Sequence changes in a nanobody against an antibiotic biosynthesis monooxygenase

The target was the antibiotic biosynthesis monooxygenase from Phaeobacter italicus, possibly a single domain of it, and the binder was a nanobody; residues are numbered sequentially along each chain.

Target sequence: MWCKTNSEPQRESTVQEAIIVTIKPIRETREALISMLKGMIRKTQDFPGCLTARFLDSQDRKELVIFQVWDSSEALEAYLTWRAERGDFMQINDYIEEEQVFRTYSVLV

Starting nanobody, the first baseline: QVQLVESGGGLVQAGGSLRLSCAASGSTNGILRAGWYRQAPGKQRELVAAIAISGRINYADSVKGRFTLSRDNAKNTVYLQMNSLKPEDTAVYYCNVLSPSNYWGQGTQVTVSS

A model of the two together, with the target as the first chain:
């Protein structure tokens, strides 16, 4: 039993972190990129701390979005480091019009 | 495509101060995570200070209270203010940035004389 927990406000939950990745595929190789990313994202769903990972297409089909929620910022950081060390972010450069845009968010609800 | 420009190192007397800077030139995504590591001759590279993706800052025990890590997101720059320097702080200091690939600076020498 935690002595300090009884005498102080205590937050037990870890703030969840989200990441949104926006990708502009090259038209001629769009389907190859989608197939590649589907494989990667299925592996992401099994990575420790991943709560959800979804792969989205825009209505005009000019933008792809990867949306992920992680149980902590530490888990997200471990995942991104793992991908970076494998060279996975560089692997897709030949399939995209410009560099991917990554934005991270603390989950409020 | 991201290049790290490190500056601020040099020779300083014990008790003095230095401020290291690391600018992430050419970054589209800015800095997701950043920090400073150091390596003295014959020793392993060790963490000095880092800002996690959450914004939480971790310091090595040997530098707590003396070093302050900060960042300026508009400039994509990370700073390490080093106060009360000791000869034991002598090392090559390396900037490390996640953006989203992992980048390392070439290193800057910090030498603290007695």

All structures and effects described here were computed from models and interface scores; none was measured by experiment.

The first mutant combined S101G and N102L, two neighboring mutations in CDR3, and it outperformed the baseline in silico. In the starting model, S101 lay lightly against the target's A84, F89 and M90, while N102 just reached A84. Afterwards G101 still touched A84 and F89, and L102 touched A84 and E85, all weakly. The contacts changed too little to account for the gain, although a nonpolar leucine may suit the surface near A84 better than a polar asparagine. The two mutations were not separated, and both were carried into the new baseline.

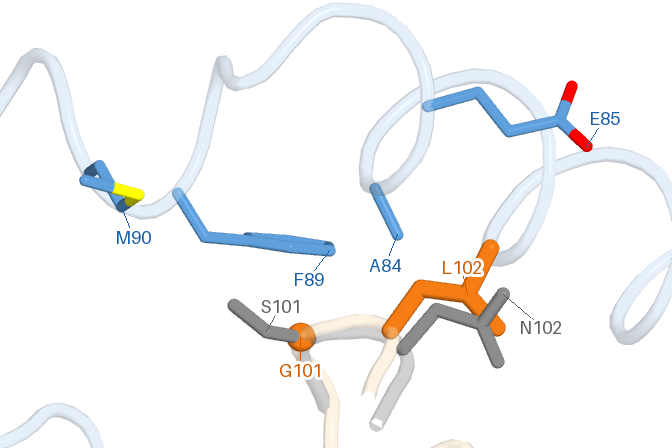
Close-up of S101G and N102L near target residues A84, E85, F89 and M90, with the old side chains in gray, the new ones in orange and the target's residues in blue. The close-ups each come from a single predicted structure, whose polar contacts are dashed; the text counts only contacts that most of the models share.

The next mutant paired S54Y in CDR2 with P100V in CDR3. It underperformed the baseline by a wide margin in silico, and both mutations were dropped. In the baseline, S54 made slight contact with the target's S73 and E74, and P100 rested against F89 and F102. The mutant gave no reliable placement at the interface, so its new contacts cannot be described. The bulk of tyrosine in place of a small serine is one possible cause, but this pair alone could not show which mutation did the harm.

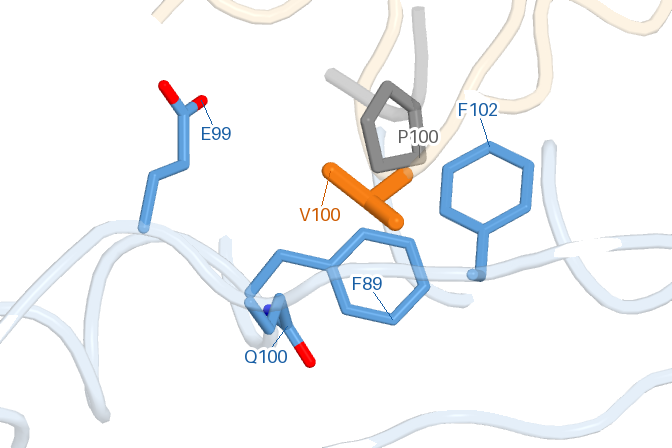
Close-up of P100V near target residues F89, E99, Q100 and F102.

L32F in CDR1 and L98F in CDR3 were then introduced together, and the pair was computed to be unfavorable. L32 had lightly touched the target's L80, and L98 had lightly touched L80, T81 and A84. Both phenylalanines made fuller contact: F32 with F102 and T104, F98 with L80, A84 and F89. T28 and L102 also gained packing, against E99 and A84 respectively. More contact therefore did not mean a better prediction. Perhaps the larger aromatic rings fitted at some cost that a contact list does not reveal. The baseline kept both leucines.

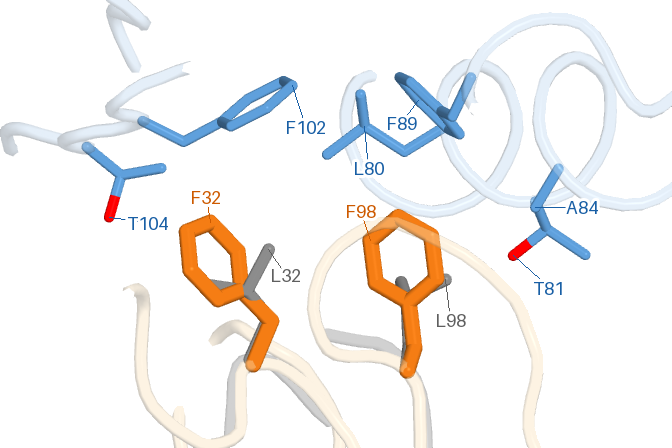
Close-up of L32F and L98F near target residues L80, T81, A84, F89, F102 and T104.

G30N in CDR1 was combined with P100V in CDR3, and this mutant outperformed the baseline in silico. G30 had made no lasting contact with the target. N30 hydrogen-bonded to E99 and, through its side chain, to the backbone of Q100 and F102, while also packing against F102. It took over this role from N29, which lost its own hydrogen bonds to those two backbones. The pose shifted, V100 settled against E99, Q100 and F102, L32 came to pack on F102, and I53 on L76. A polar side chain able to hydrogen-bond where glycine had none probably helped. P100V was evidently tolerable in this company, which casts some suspicion on S54Y in the earlier pair without proving it. N30 and V100 entered the baseline.

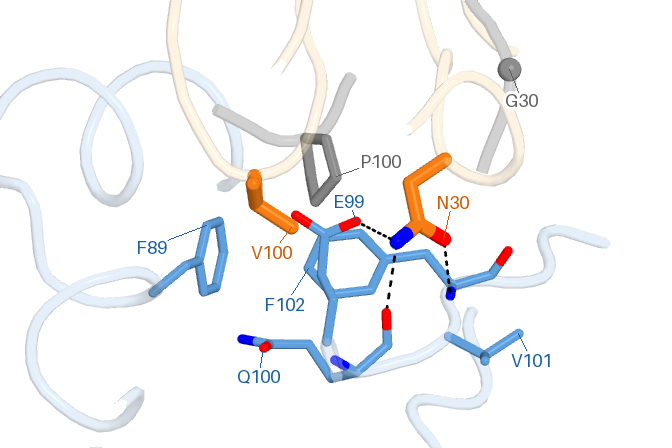
Close-up of G30N and P100V near target residues F89, E99, Q100, V101 and F102.

S27A, a single mutation in CDR1, was computed to be unfavorable. S27 had only grazed the target's E99, and A27 made no lasting contact at all. The larger change was next door: N30 lost its hydrogen bonds to E99 and to the backbone of Q100, along with its packing on F102. T28 now hydrogen-bonded to E99, and N29 to the backbone of Q100 and F102. The total number of polar contacts hardly suffered, so the drop may reflect a less favorable arrangement of them rather than the loss of the serine's own weak contact. S27 was retained.

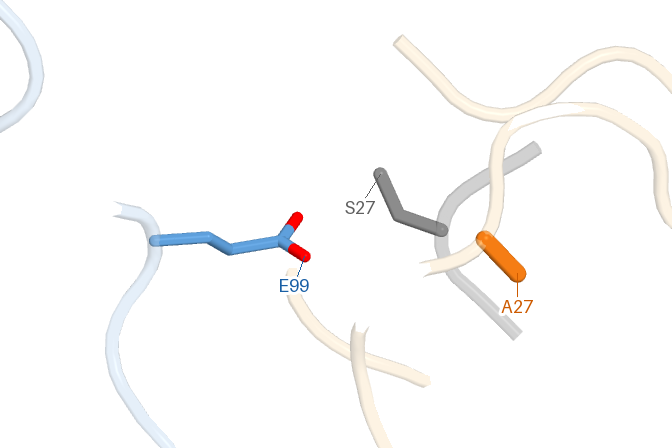
Close-up of S27A near target residue E99.

S27D was tested alongside Y103Q, at the far end of CDR3, and the mutant fell far below the baseline in silico. Before the change, S27 sat close to the target's E99 and Y103 made a faint contact with M90. No trustworthy pose emerged for the mutant. Placing a negatively charged aspartate near the negatively charged E99 would be expected to cause repulsion, although Y103Q may have contributed as well. Neither mutation was kept.

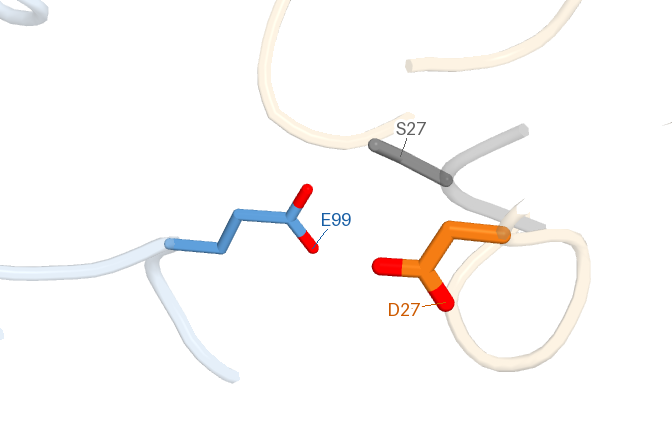
Close-up of S27D near target residue E99.

V100K and G101L changed adjacent positions in CDR3. Together they were computed to be strongly unfavorable, and the baseline was left unchanged. V100 had packed against the target's E99, Q100 and F102, while G101 had brushed A84. The mutant's interface could not be modelled with confidence. Lysine could in principle attract E99, but any such benefit did not rescue the pair; a long, charged side chain may simply be a poor replacement for a compact nonpolar one beside F102. The part played by G101L remains unknown.

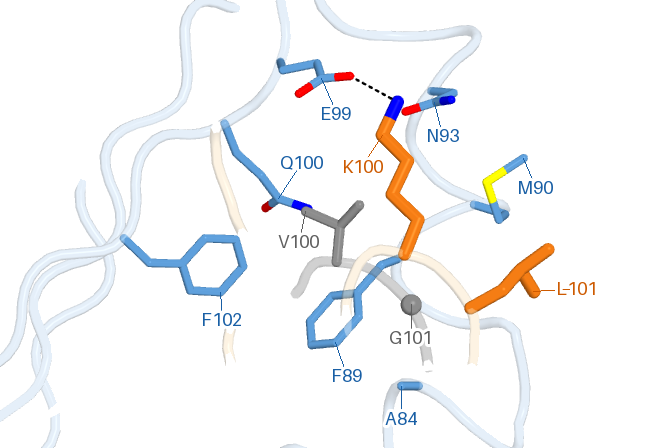
Close-up of V100K and G101L near target residues A84, F89, M90, N93, E99, Q100 and F102.

In CDR2, I53Q and S54Y were made together, and the mutant underperformed the baseline by a large margin in silico. I53 had packed on the target's L76, E77 and T104, with S54 lightly touching E17 and S73. Q53 kept only a hydrogen bond to T104, against which Y54 now packed. R56 gained a hydrogen bond to S73, but N30 lost its hydrogen bond to E99 and its packing on F102. The likeliest weakness is that polar glutamine gave up the nonpolar contact with L76, though Y54 was present too. The baseline retained I53 and S54.

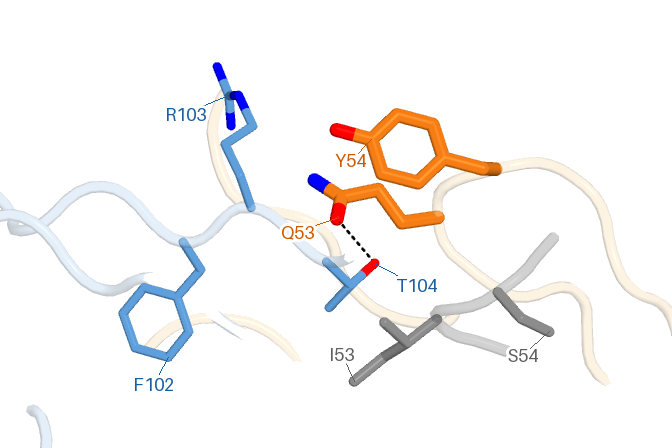
Close-up of I53Q and S54Y near target residues F102, R103 and T104, with the old binder laid onto the new pose.

L98Q and Y103W, both in CDR3, formed the next mutant, which was computed to be far less favorable than the baseline. L98 had packed against the target's L80, and Y103 had made marginal contact with M90. The model gave no dependable interface for the replacements. Polar glutamine is an unlikely partner for the nonpolar side chain of L80, which may explain part of the fall, but the contribution of Y103W was not isolated. Both original residues stayed.

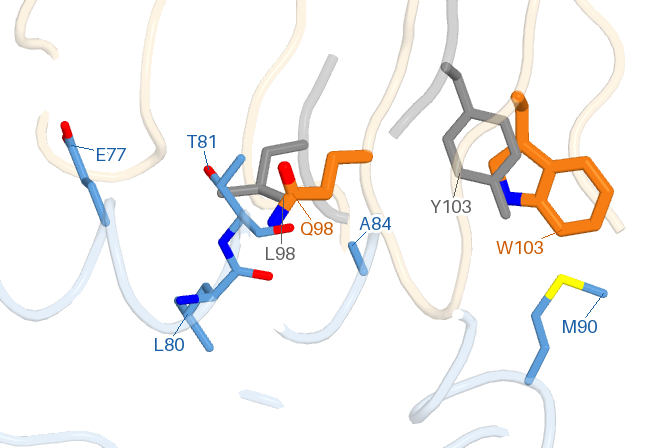
Close-up of L98Q and Y103W near target residues E77, L80, T81, A84 and M90.

I53Y and S54Q revisited the same two CDR2 positions. This mutant, too, underperformed the baseline heavily in silico and was set aside. Y53 hydrogen-bonded to the target's E17 and packed on T104, but lost the contacts with L76 and E77 that I53 had made. Q54 hydrogen-bonded to E17, packed on S73 and formed a backbone-to-backbone hydrogen bond with Q10. The pose shifted, giving L32, R56 and L102 new packing, while N30 lost its hydrogen bond to E99 and R33 its packing on E77. The new polar contacts evidently did not compensate, perhaps because tyrosine was too large to fill isoleucine's place beside L76.

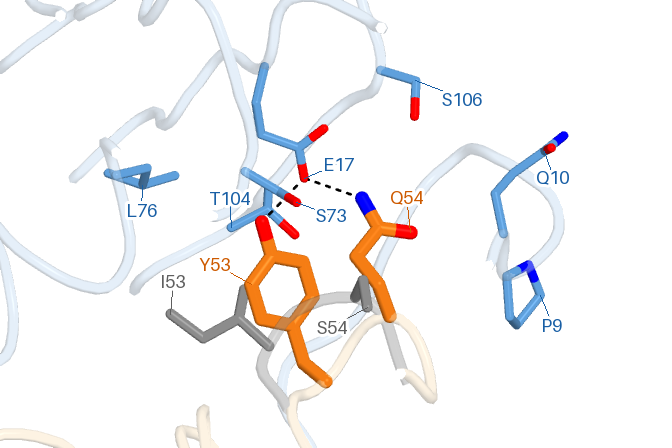
Close-up of I53Y and S54Q near target residues P9, Q10, E17, S73, L76, T104 and S106.

I53V was paired with G101Y, joining a mild change in CDR2 to a drastic one in CDR3. The pair was computed to be strongly unfavorable. I53 had packed on the target's L76, E77 and T104, and G101 had only skimmed A84. No firm pose was obtained, so the contacts offer no explanation. Valine is nonpolar like isoleucine but smaller, whereas tyrosine is far bulkier than glycine; the latter change looks the more disruptive, but this was not tested separately. The baseline kept I53 and G101.

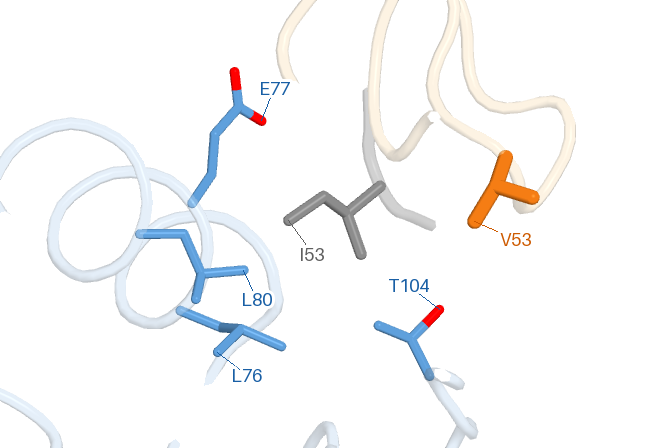
Close-up of I53V near target residues L76, E77, L80 and T104, with the variant laid onto the earlier design's pose.

L32R in CDR1 and G101A in CDR3 were combined next, and the mutant performed far worse than the baseline in silico. L32 had packed on the target's F102, while G101 made its usual slight contact with A84. The mutant's binding pose was too uncertain to interpret. A charged arginine in place of a nonpolar leucine beside F102 is a plausible cause, with G101A a less obvious one. Neither was adopted.

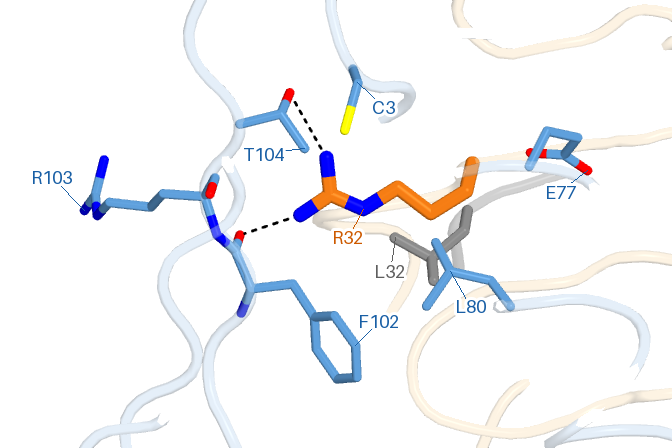
Close-up of L32R near target residues C3, E77, L80, F102, R103 and T104.

L32I was made alone, so its effect could be read directly: it was computed to be strongly unfavorable. I32 left the target's F102 and packed on L80 and F89 instead. The pose shifted, S27 gained a hydrogen bond to E99, and N29 packed on V101. Against this, N30 lost its hydrogen bond to the backbone of F102, R33 its packing on E77 and I53 its packing on L76. Isoleucine is as nonpolar as leucine, so the difference probably lies in side-chain shape. L32 was kept.

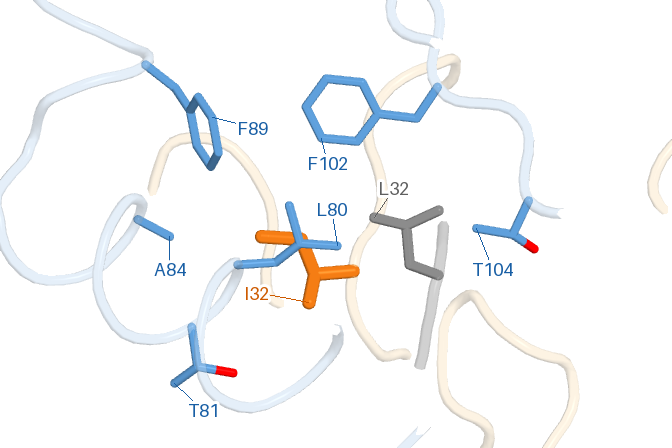
Close-up of L32I near target residues L80, T81, A84, F89, F102 and T104.

S54N, another single mutation, outperformed the baseline in silico. S54 had touched the target's E17 and S73 only lightly, whereas N54 packed properly on S73. I53 lost its packing on T104 in the process. Asparagine is somewhat larger than serine while remaining polar, which may have let it fill the space near S73 without the bulk of tyrosine. N54 became part of the baseline.

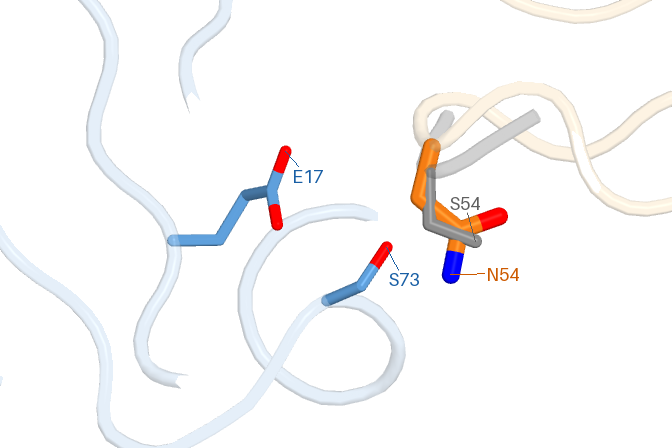
Close-up of S54N near target residues E17 and S73.

S27G in CDR1 and G101A in CDR3 were then tested together, and the mutant was computed to be practically equal to the baseline. The slight contact of S27 with the target's E99 disappeared, but T28 gained a hydrogen bond to E99. A101 touched A84 and M90 as faintly as G101 had. The new hydrogen bond may have offset the lost contact. The result also makes G101A a less likely culprit in the earlier pairing with L32R, though the baseline had changed since. With no advantage shown, neither mutation was carried forward.

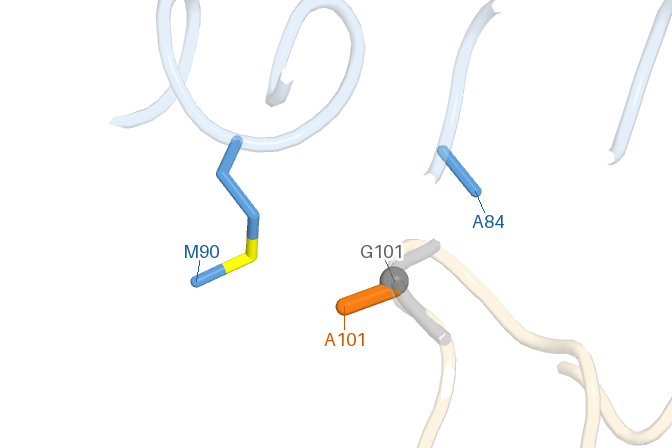
Close-up of G101A near target residues A84 and M90.

S99Y and L102S altered two CDR3 positions, and the pair underperformed the baseline by a wide margin in silico. The binder's S99 had lightly touched the target's A84, F89 and F102, and L102 had packed on E85. Y99 packed on and hydrogen-bonded to the target's E99, which S27 also now reached with a hydrogen bond. In exchange, N30 lost its hydrogen bond to E99, V100 lost its packing there, and S102 kept only a weak contact with A84. The bulky tyrosine may have displaced partners already suited to E99. The original residues were retained.

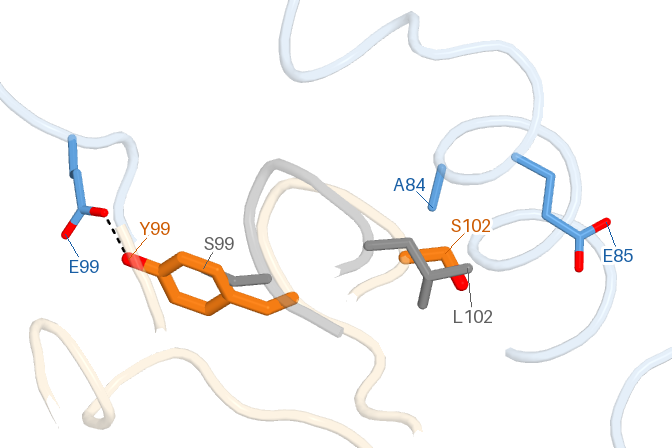
Close-up of S99Y and L102S near target residues A84, E85 and E99.

V100Q and L102M, also in CDR3, were made together and computed to be unfavorable, though not drastically so. V100 had packed on the target's E99 and F102, and L102 on E85. The binder's new Q100 packed on F89 and E99, M102 moved to T81, and N30 lost its hydrogen bond to E99. Exchanging nonpolar valine for polar glutamine may have weakened the fit near F102, but the two effects cannot be separated. The baseline stood, with N30, N54, V100, G101 and L102 as its differences from the starting nanobody.

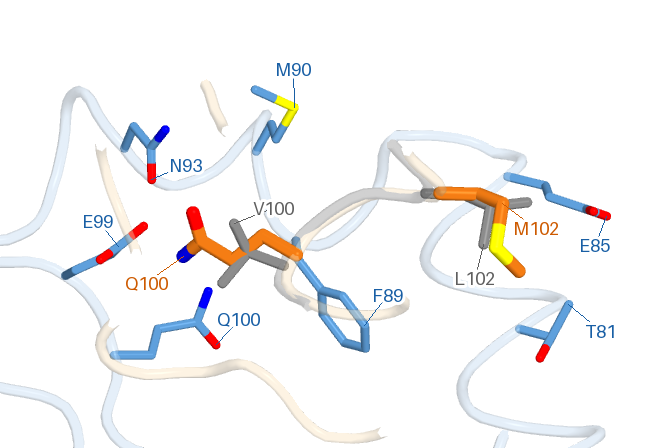
Close-up of V100Q and L102M near target residues T81, E85, F89, M90, N93, E99 and Q100.

That baseline was the best design overall and was predicted to be far better than the starting nanobody.

Final sequence: QVQLVESGGGLVQAGGSLRLSCAASGSTNNILRAGWYRQAPGKQRELVAAIAINGRINYADSVKGRFTLSRDNAKNTVYLQMNSLKPEDTAVYYCNVLSVGLYWGQGTQVTVSS

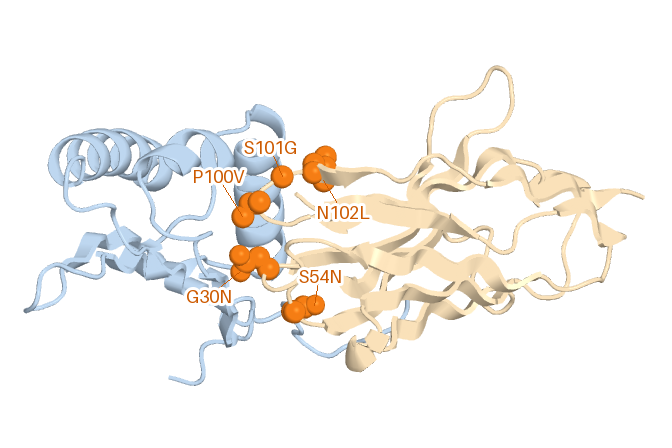
The whole final complex, with the target in pale blue, the binder in pale orange and the side chains that differ from the start shown as orange spheres.

Taken together, the predictions favor a binder that sets nonpolar side chains against the target's helices and polar ones against E99 and the neighboring strand. At position 30, asparagine is favored for its hydrogen bonds to E99 and to the backbone of Q100 and F102. Position 27 is best left as serine or perhaps glycine; alanine was unfavorable, and aspartate is a doubtful choice so close to E99. Leucine is clearly preferred at 32, since even isoleucine was strongly unfavorable, and R33 should be preserved for its salt bridge with E77. Isoleucine at 53 packs on L76 and E77, and every mutant that replaced it did much worse, always with a second mutation present. Position 54 favors asparagine against S73, while the pairs containing tyrosine or glutamine there fared badly. In CDR3, the predictions support leucine at 98 against L80, valine at 100 against E99 and F102, and leucine at 102 against E85, though the alternatives were tested only in pairs. Glycine or alanine seems acceptable at 101, where larger residues are a risk. Above all, new contacts should not be bought by giving up those already made by N30, L32 and I53.